# Side-chain swaps in a minibinder for a CsbD-like protein

Our target was a bacterial CsbD-like domain-containing protein.

Target sequence: MDHNVFKGKWNQLKGEAKKQWGELTDDDLDKIGGEKDKLIGKLQERYGHSKDAAEKEYHDWTRSRQL

Starting binder sequence: SFGFFEIMALQSFMEQLGDDSPESKRAFEKFFKAAEEAERLIQEAPGASKAELKRAARELVEKHLGDESKDIRDKGIDSLDNAIN

Here is the predicted structure of the unmutated complex.
């Protein structure tokens, strides 16, 4: 798969993340990129979660959706 | 369809490459194969430890990016590790 085909999949994933976590902004998601730890940190910031709680929410989300 | 782990790892790798040079495009296509295989291993072994998954990730980078520079291989490993952690 090339860069351009993949960009569409990344945009789709960002949309799904915004559905799951309405407090995340487009700027948040752009700065997170593909780094899980940055997403976890933003969830802690926006929602007040512990690191473990944010990680659990992330893992539950990744198992409950399809792209 | 694509798994979530695969998409996160691919995005991390694309950002770490930082450009659209022919070298980066070739590396991305090779890494896509590694990430696809890593996603499958994760789905098939939900009880695997992080250490086991990271060892498998290194084997997959060697398998698919073994002919790339050390810098590119290290970025591939880092991208998979970040999605495993």

Every structure here was computed, and every outcome came from comparing those predicted complexes, so nothing was measured.

## 1. Met14 to Arg

Predicted affinity fell sharply when binder Met14 became Arg, relative to the template, our best design so far and at this point the starting sequence. Met14, in helix 1, had rested against the target's His3 and Phe6, whereas the mutant could not be placed reliably. A charged group probably made a poor neighbour for that phenyl ring.

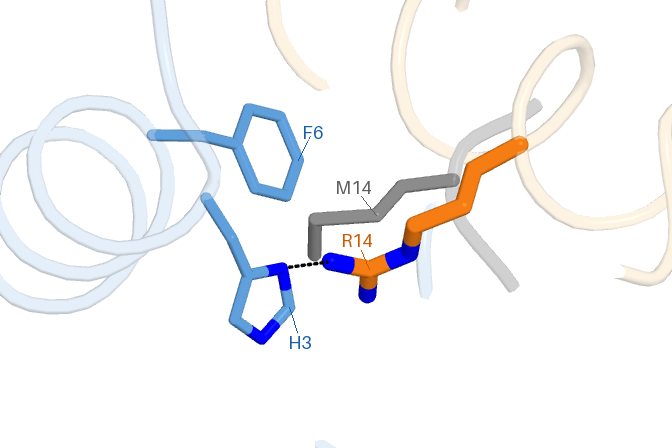
Binder Met14 to Arg, with the old side chain gray, the new one orange, and target His3 and Phe6 blue. Throughout, dashed lines are the polar contacts of just the one model drawn; the description keeps to bonds found in a majority of the models.

## 2. Asp20 to Phe

Swapping Asp20 to Phe was, in short, a large predicted setback. This binder loop residue had hydrogen-bonded to the target's His3, and no convincing complex emerged without it. Phenylalanine's side chain cannot make that bond, which may explain the loss.

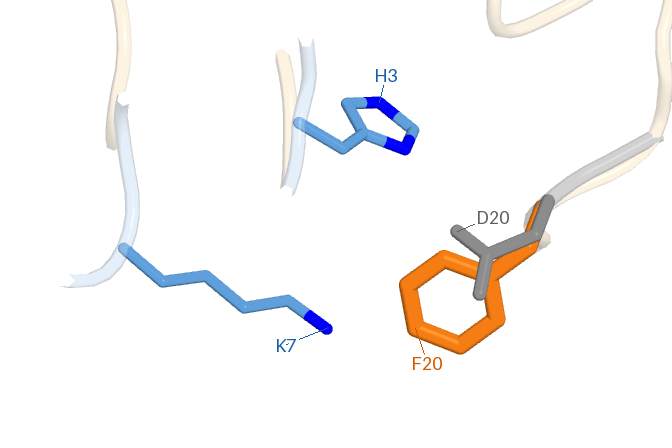
Binder Asp20 to Phe, overlaid on the template's pose, with target His3 and Lys7.

## 3. Phe4 to Tyr

The expected effect of Phe4 to Tyr on affinity was strongly detrimental. Binder Phe4, in helix 1, had nestled among the target's Leu13, Tyr58, Trp61 and Thr62. With just one added hydroxyl the docking became uncertain, perhaps because burying a polar group there was costly.

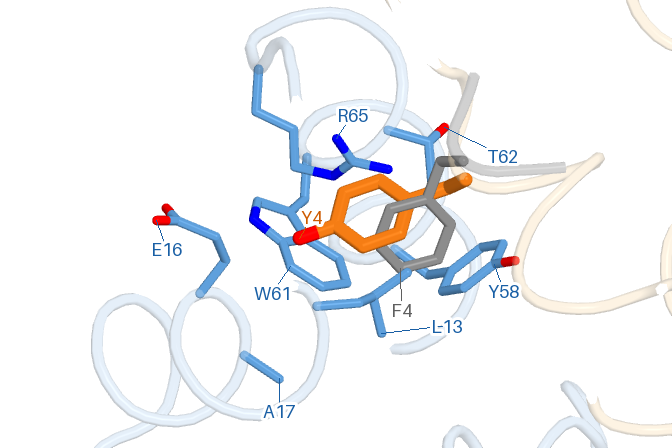
Binder Phe4 to Tyr, overlaid on the template's pose, with target Leu13, Tyr58, Trp61 and Thr62.

## 4. Met8 to Leu

The Met8 to Leu form was predicted to perform far worse than the template. Binder Met8, in helix 1, had lain against the target's Trp10 and Gly34, but the mutant found no settled position. Both side chains are hydrophobic, so shape was the likelier problem: leucine branches, whereas methionine is slender and flexible.

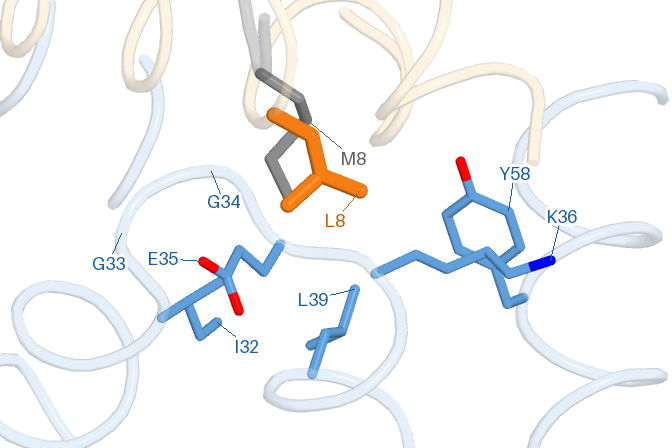
Binder Met8 to Leu, with target Gly33, Gly34, Leu39 and Tyr58.

## 5. Phe4 to Ser

The Phe4 to Ser mutant was dropped, with far weaker predicted binding. The binder's packing against target Leu13, Tyr58, Trp61 and Thr62 gave way to an uncertain complex. Serine is small and tyrosine large, but both carry a hydroxyl, suggesting that this pocket preferred a purely nonpolar occupant.

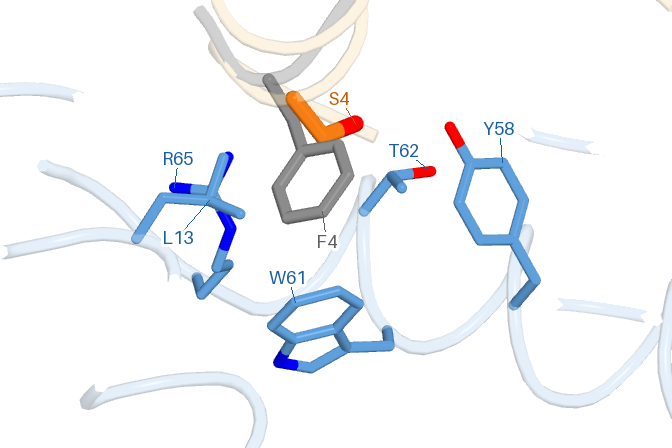
Binder Phe4 to Ser, overlaid on the template's pose, with target Leu13, Tyr58, Trp61 and Thr62.

## 6. Met14 to Glu

The verdict on binder Met14 to Glu was that predicted binding worsened. No dependable arrangement replaced methionine's contacts with the target's His3 and Phe6. We had now seen both charges lose here, which pointed to a need for nonpolar packing.

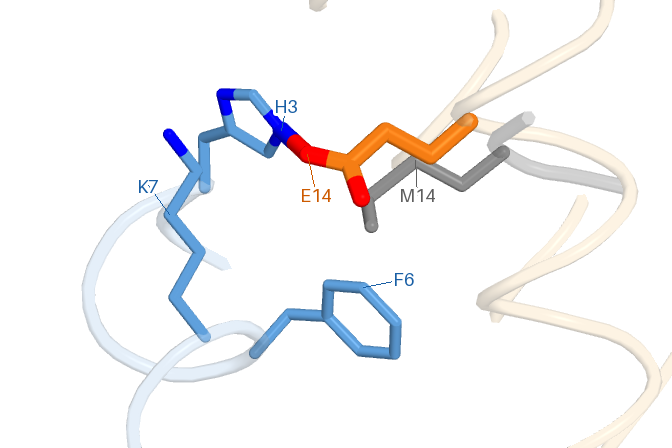
Binder Met14 to Glu, with target His3, Phe6 and Lys7.

## 7. Ile7 to Phe

Following Ile7 to Phe, computed affinity decreased relative to the template. Binder Ile7, in helix 1, had fitted among the target's Phe6, Trp10, Leu13 and Leu67. The mutant's placement was doubtful, and a rigid ring may simply have been too bulky for that space.

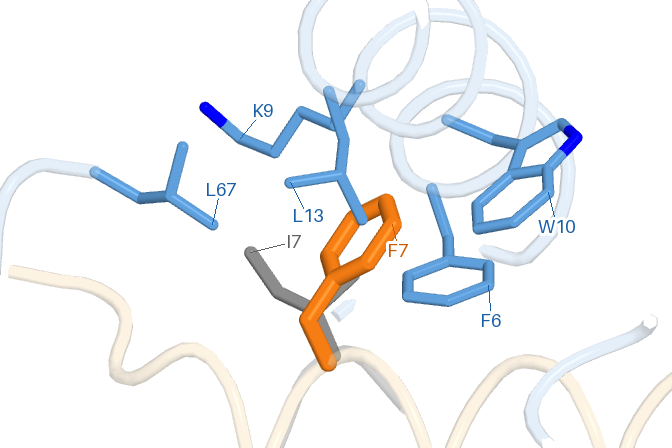
Binder Ile7 to Phe, with target Phe6, Trp10, Leu13 and Leu67.

## 8. Gly3 to Lys

Gly3 to Lys amounted to a predicted setback. Binder Gly3, in the loop before helix 1, had only grazed the target's Arg65, and the mutant had no clear binding mode. Lysine might have repelled that arginine, or the loop might have needed glycine's flexibility.

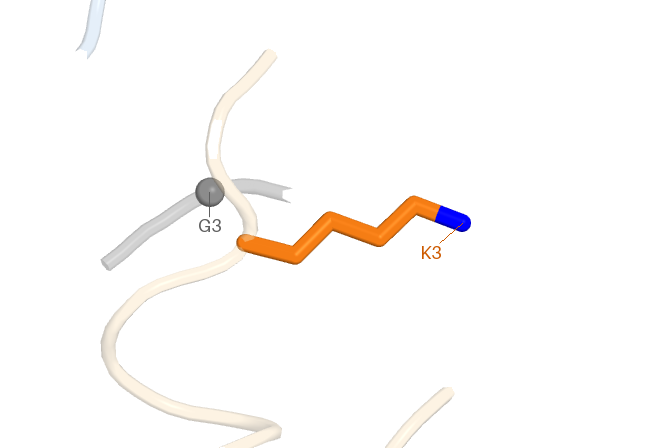
Binder Gly3 to Lys, with no target residue near enough to be drawn.

## 9. Met8 to Gln

The modelled effect of Met8 to Gln on affinity was detrimental. Binder Met8 had covered the target's Trp10 and Gly34, while glutamine left the complex poorly defined. It is unbranched like methionine but has a polar tip, so, remembering leucine, we could infer that both shape and hydrophobicity mattered.

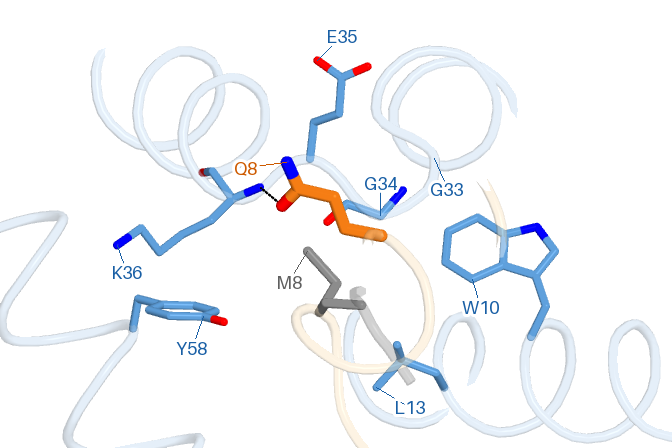
Binder Met8 to Gln, with target Trp10, Leu13 and Gly34.

## 10. Ala83 to Gln

The Ala83 to Gln form was predicted to perform far better than the template. Binder Ala83, in helix 4, had scarcely reached the target's Lys36. Glutamine hydrogen-bonded to the target's Gly34 backbone and to Tyr58, so its longer reach and amide group plausibly supplied an anchor. Meanwhile, binder Phe4 traded contact with target Tyr58 for Glu16 and Leu67. This mutant became the template.

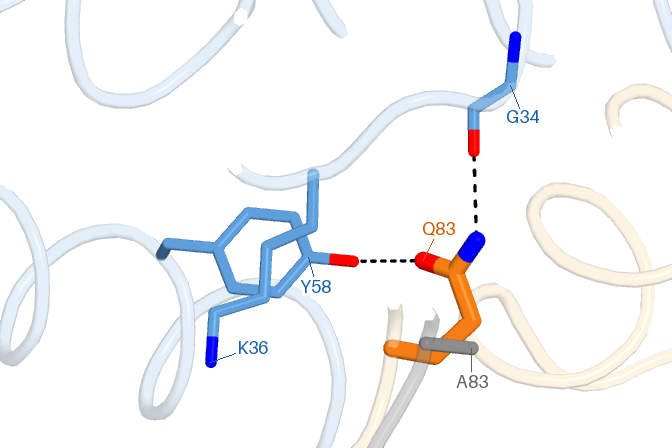
Binder Ala83 to Gln, with target Gly34, Lys36 and Tyr58.

## 11. Phe28 to Ile

The Phe28 to Ile mutant was set aside, being predicted to bind worse. Binder Phe28, in helix 2, had leaned on the target's Phe6, but isoleucine kept no consistent target contact, probably for lack of the ring's reach and flat face. New contacts elsewhere, including binder Leu10 with target Met1, apparently did not compensate.

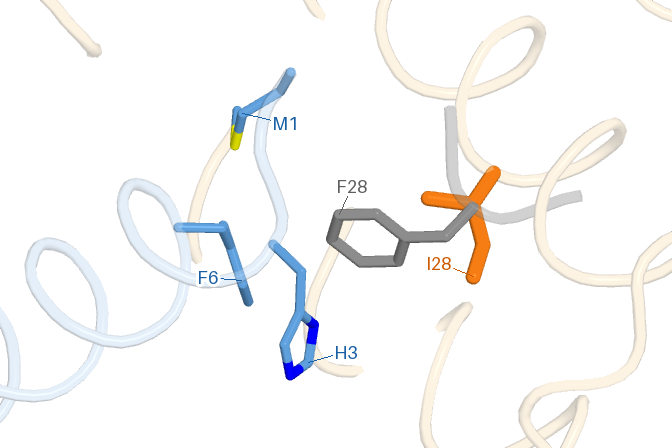
Binder Phe28 to Ile, with target Met1, His3 and Phe6.

## 12. Leu10 to Gly

For binder Leu10 to Gly, the verdict was improved predicted binding. Leucine, in helix 1, had pressed against the target's Phe6, which glycine merely brushed. Elsewhere, binder Met14 gained contact with target Lys7, binder Asp20 formed a salt bridge with that same lysine, and binder Lys25 met target His3, although binder Ile7 lost target Leu67. Glycine usually destabilizes a helix, but removing bulk may have let the surfaces settle together. This swap joined Gln83 in the template.

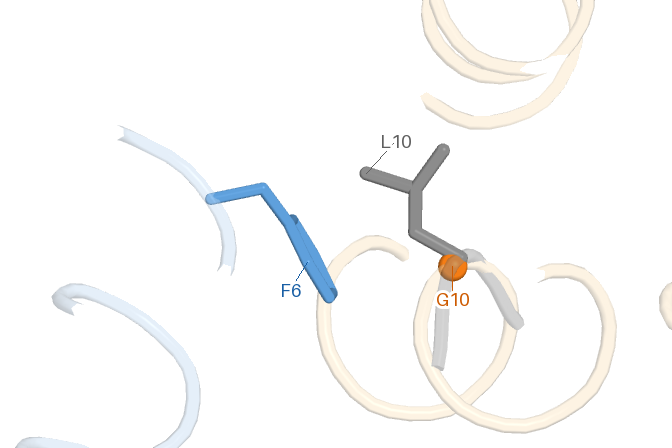
Binder Leu10 to Gly, with target Phe6.

## 13. Asp20 to Glu

After Asp20 to Glu, predicted affinity stayed at about the template's level. The binder's glutamate kept the salt bridge to target Lys7 and the packing against target His3, but lost the hydrogen bond to that histidine. Set beside the phenylalanine result, this suggested that an acidic group mattered more than that particular bond. Asp20 stayed.

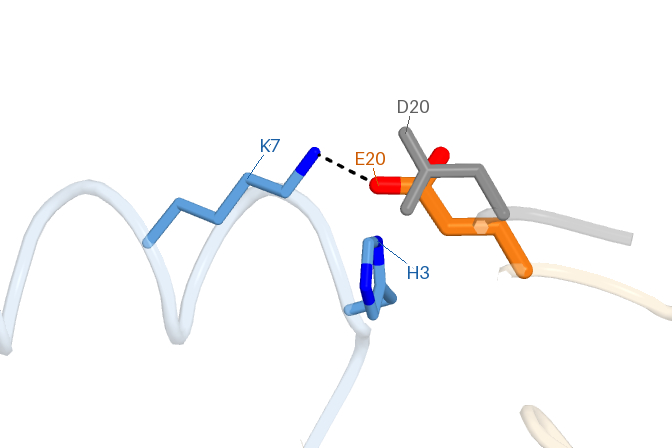
Binder Asp20 to Glu, with target His3 and Lys7.

## 14. Phe4 to Val

The expected effect of Phe4 to Val on affinity was beneficial. Binder Val4 retained the target's Leu13, Trp61, Thr62 and Arg65, gave up Glu16 and Leu67, and regained Tyr58. Unlike tyrosine and serine, valine is wholly nonpolar, and its compactness may have eased the fit. The gain came even though binder Gln83 lost its hydrogen bond to target Tyr58. Val4 was carried forward into the template.

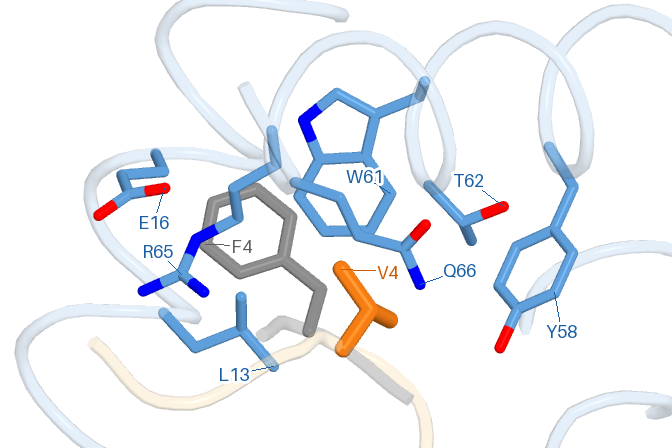
Binder Phe4 to Val, with target Leu13, Tyr58, Trp61, Thr62 and Arg65.

## 15. Ile7 to Arg

In the prediction, the Ile7 to Arg form fared far worse than the template. Binder Ile7 had been surrounded by the target's Phe6, Lys9, Trp10 and Leu13, and arginine yielded no trustworthy complex. Like phenylalanine, it was probably too large, and it also brought positive charge to a mostly nonpolar site beside a lysine.

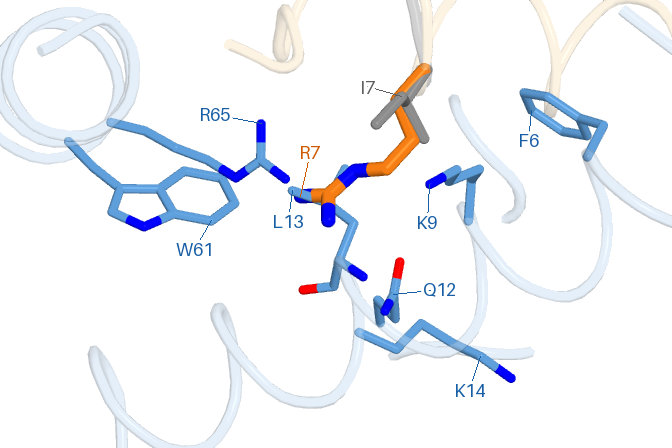
Binder Ile7 to Arg, overlaid on the template's pose, with target Phe6, Lys9 and Leu13.

## 16. Lys25 to Arg

Lys25 to Arg came out as a roughly neutral change in predicted binding. Either side chain, extending from binder helix 2, lay against the target's His3, as might be expected of similarly long, positive residues. Some contacts elsewhere disappeared at little apparent cost, including the salt bridge from binder Asp20 to target Lys7. The template kept Lys25.

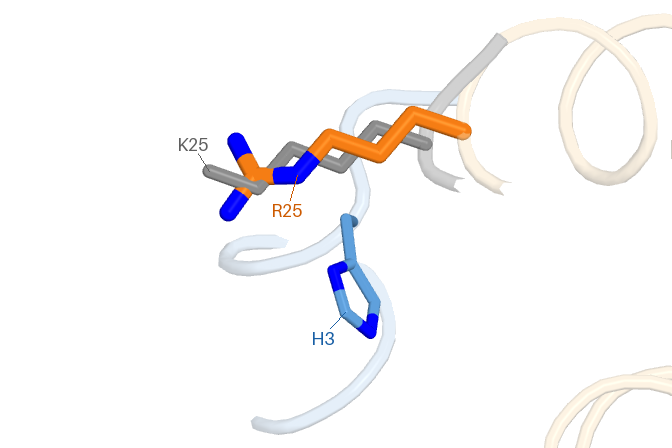
Binder Lys25 to Arg, with target His3.

## 17. Glu15 to Arg

The Glu15 to Arg mutant brought no real gain or loss in predicted binding. Binder Glu15, in helix 1, had only skimmed the target's Gly33. Arginine settled against it and hydrogen-bonded to the backbone of target Asp30 and Lys31. The contacts alone did not explain why this failed to help, and Glu15 remained.

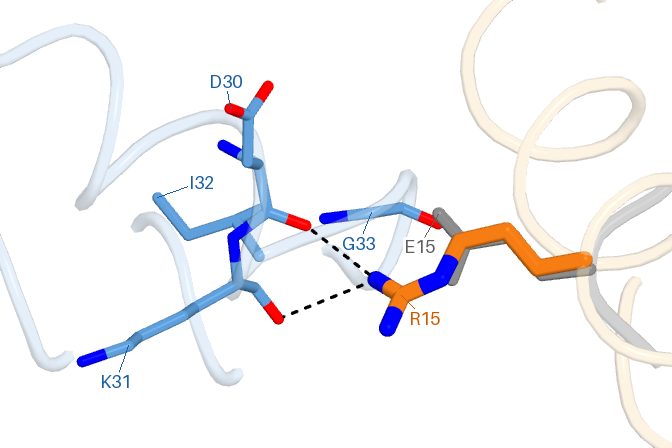
Binder Glu15 to Arg, with target Asp30, Lys31, Ile32 and Gly33.

## The resulting design and what the target favored

The best design overall combined Ala83 to Gln, Leu10 to Gly and Phe4 to Val. It had a confidently modelled interface and was predicted to bind far better than the start.

Final binder sequence: SFGVFEIMAGQSFMEQLGDDSPESKRAFEKFFKAAEEAERLIQEAPGASKAELKRAARELVEKHLGDESKDIRDKGIDSLDNQIN

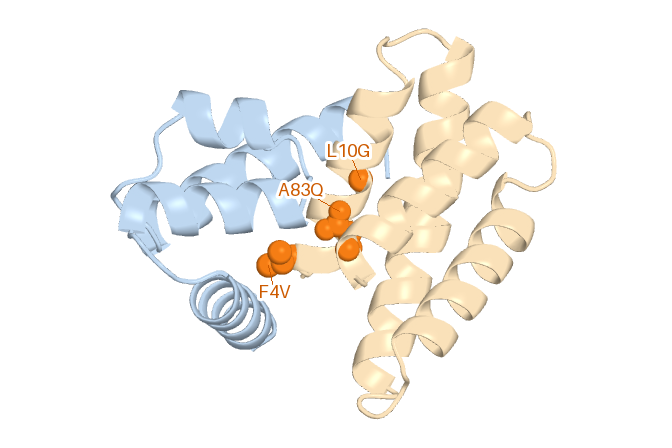
The whole final complex, with the target pale blue, the binder pale orange, and side chains that differ from the start as orange spheres.

So what did this target want? The predictions favored a closely fitted, largely nonpolar face on binder helix 1, set against the target's Phe6, Trp10, Leu13 and Trp61. On the binder, that meant compact valine at position 4, isoleucine at 7 and flexible methionine at 8 and 14, with glycine preferred to leucine at 10.

Around that core, they favored an aromatic ring at binder position 28 against target Phe6, an acidic residue at 20 near target His3 and Lys7, and glutamine at 83 to reach the backbone of target Gly34. Binder positions 15 and 25 accepted arginine without benefit.

As for what to avoid in the binder, the predictions went against hydroxyl groups at 4, extra bulk at 7, branching or polarity at 8, either charge at 14, lysine at 3, phenylalanine at 20 and isoleucine at 28. They favored keeping the core snug and nonpolar, with hydrogen bonds and charges at its rim.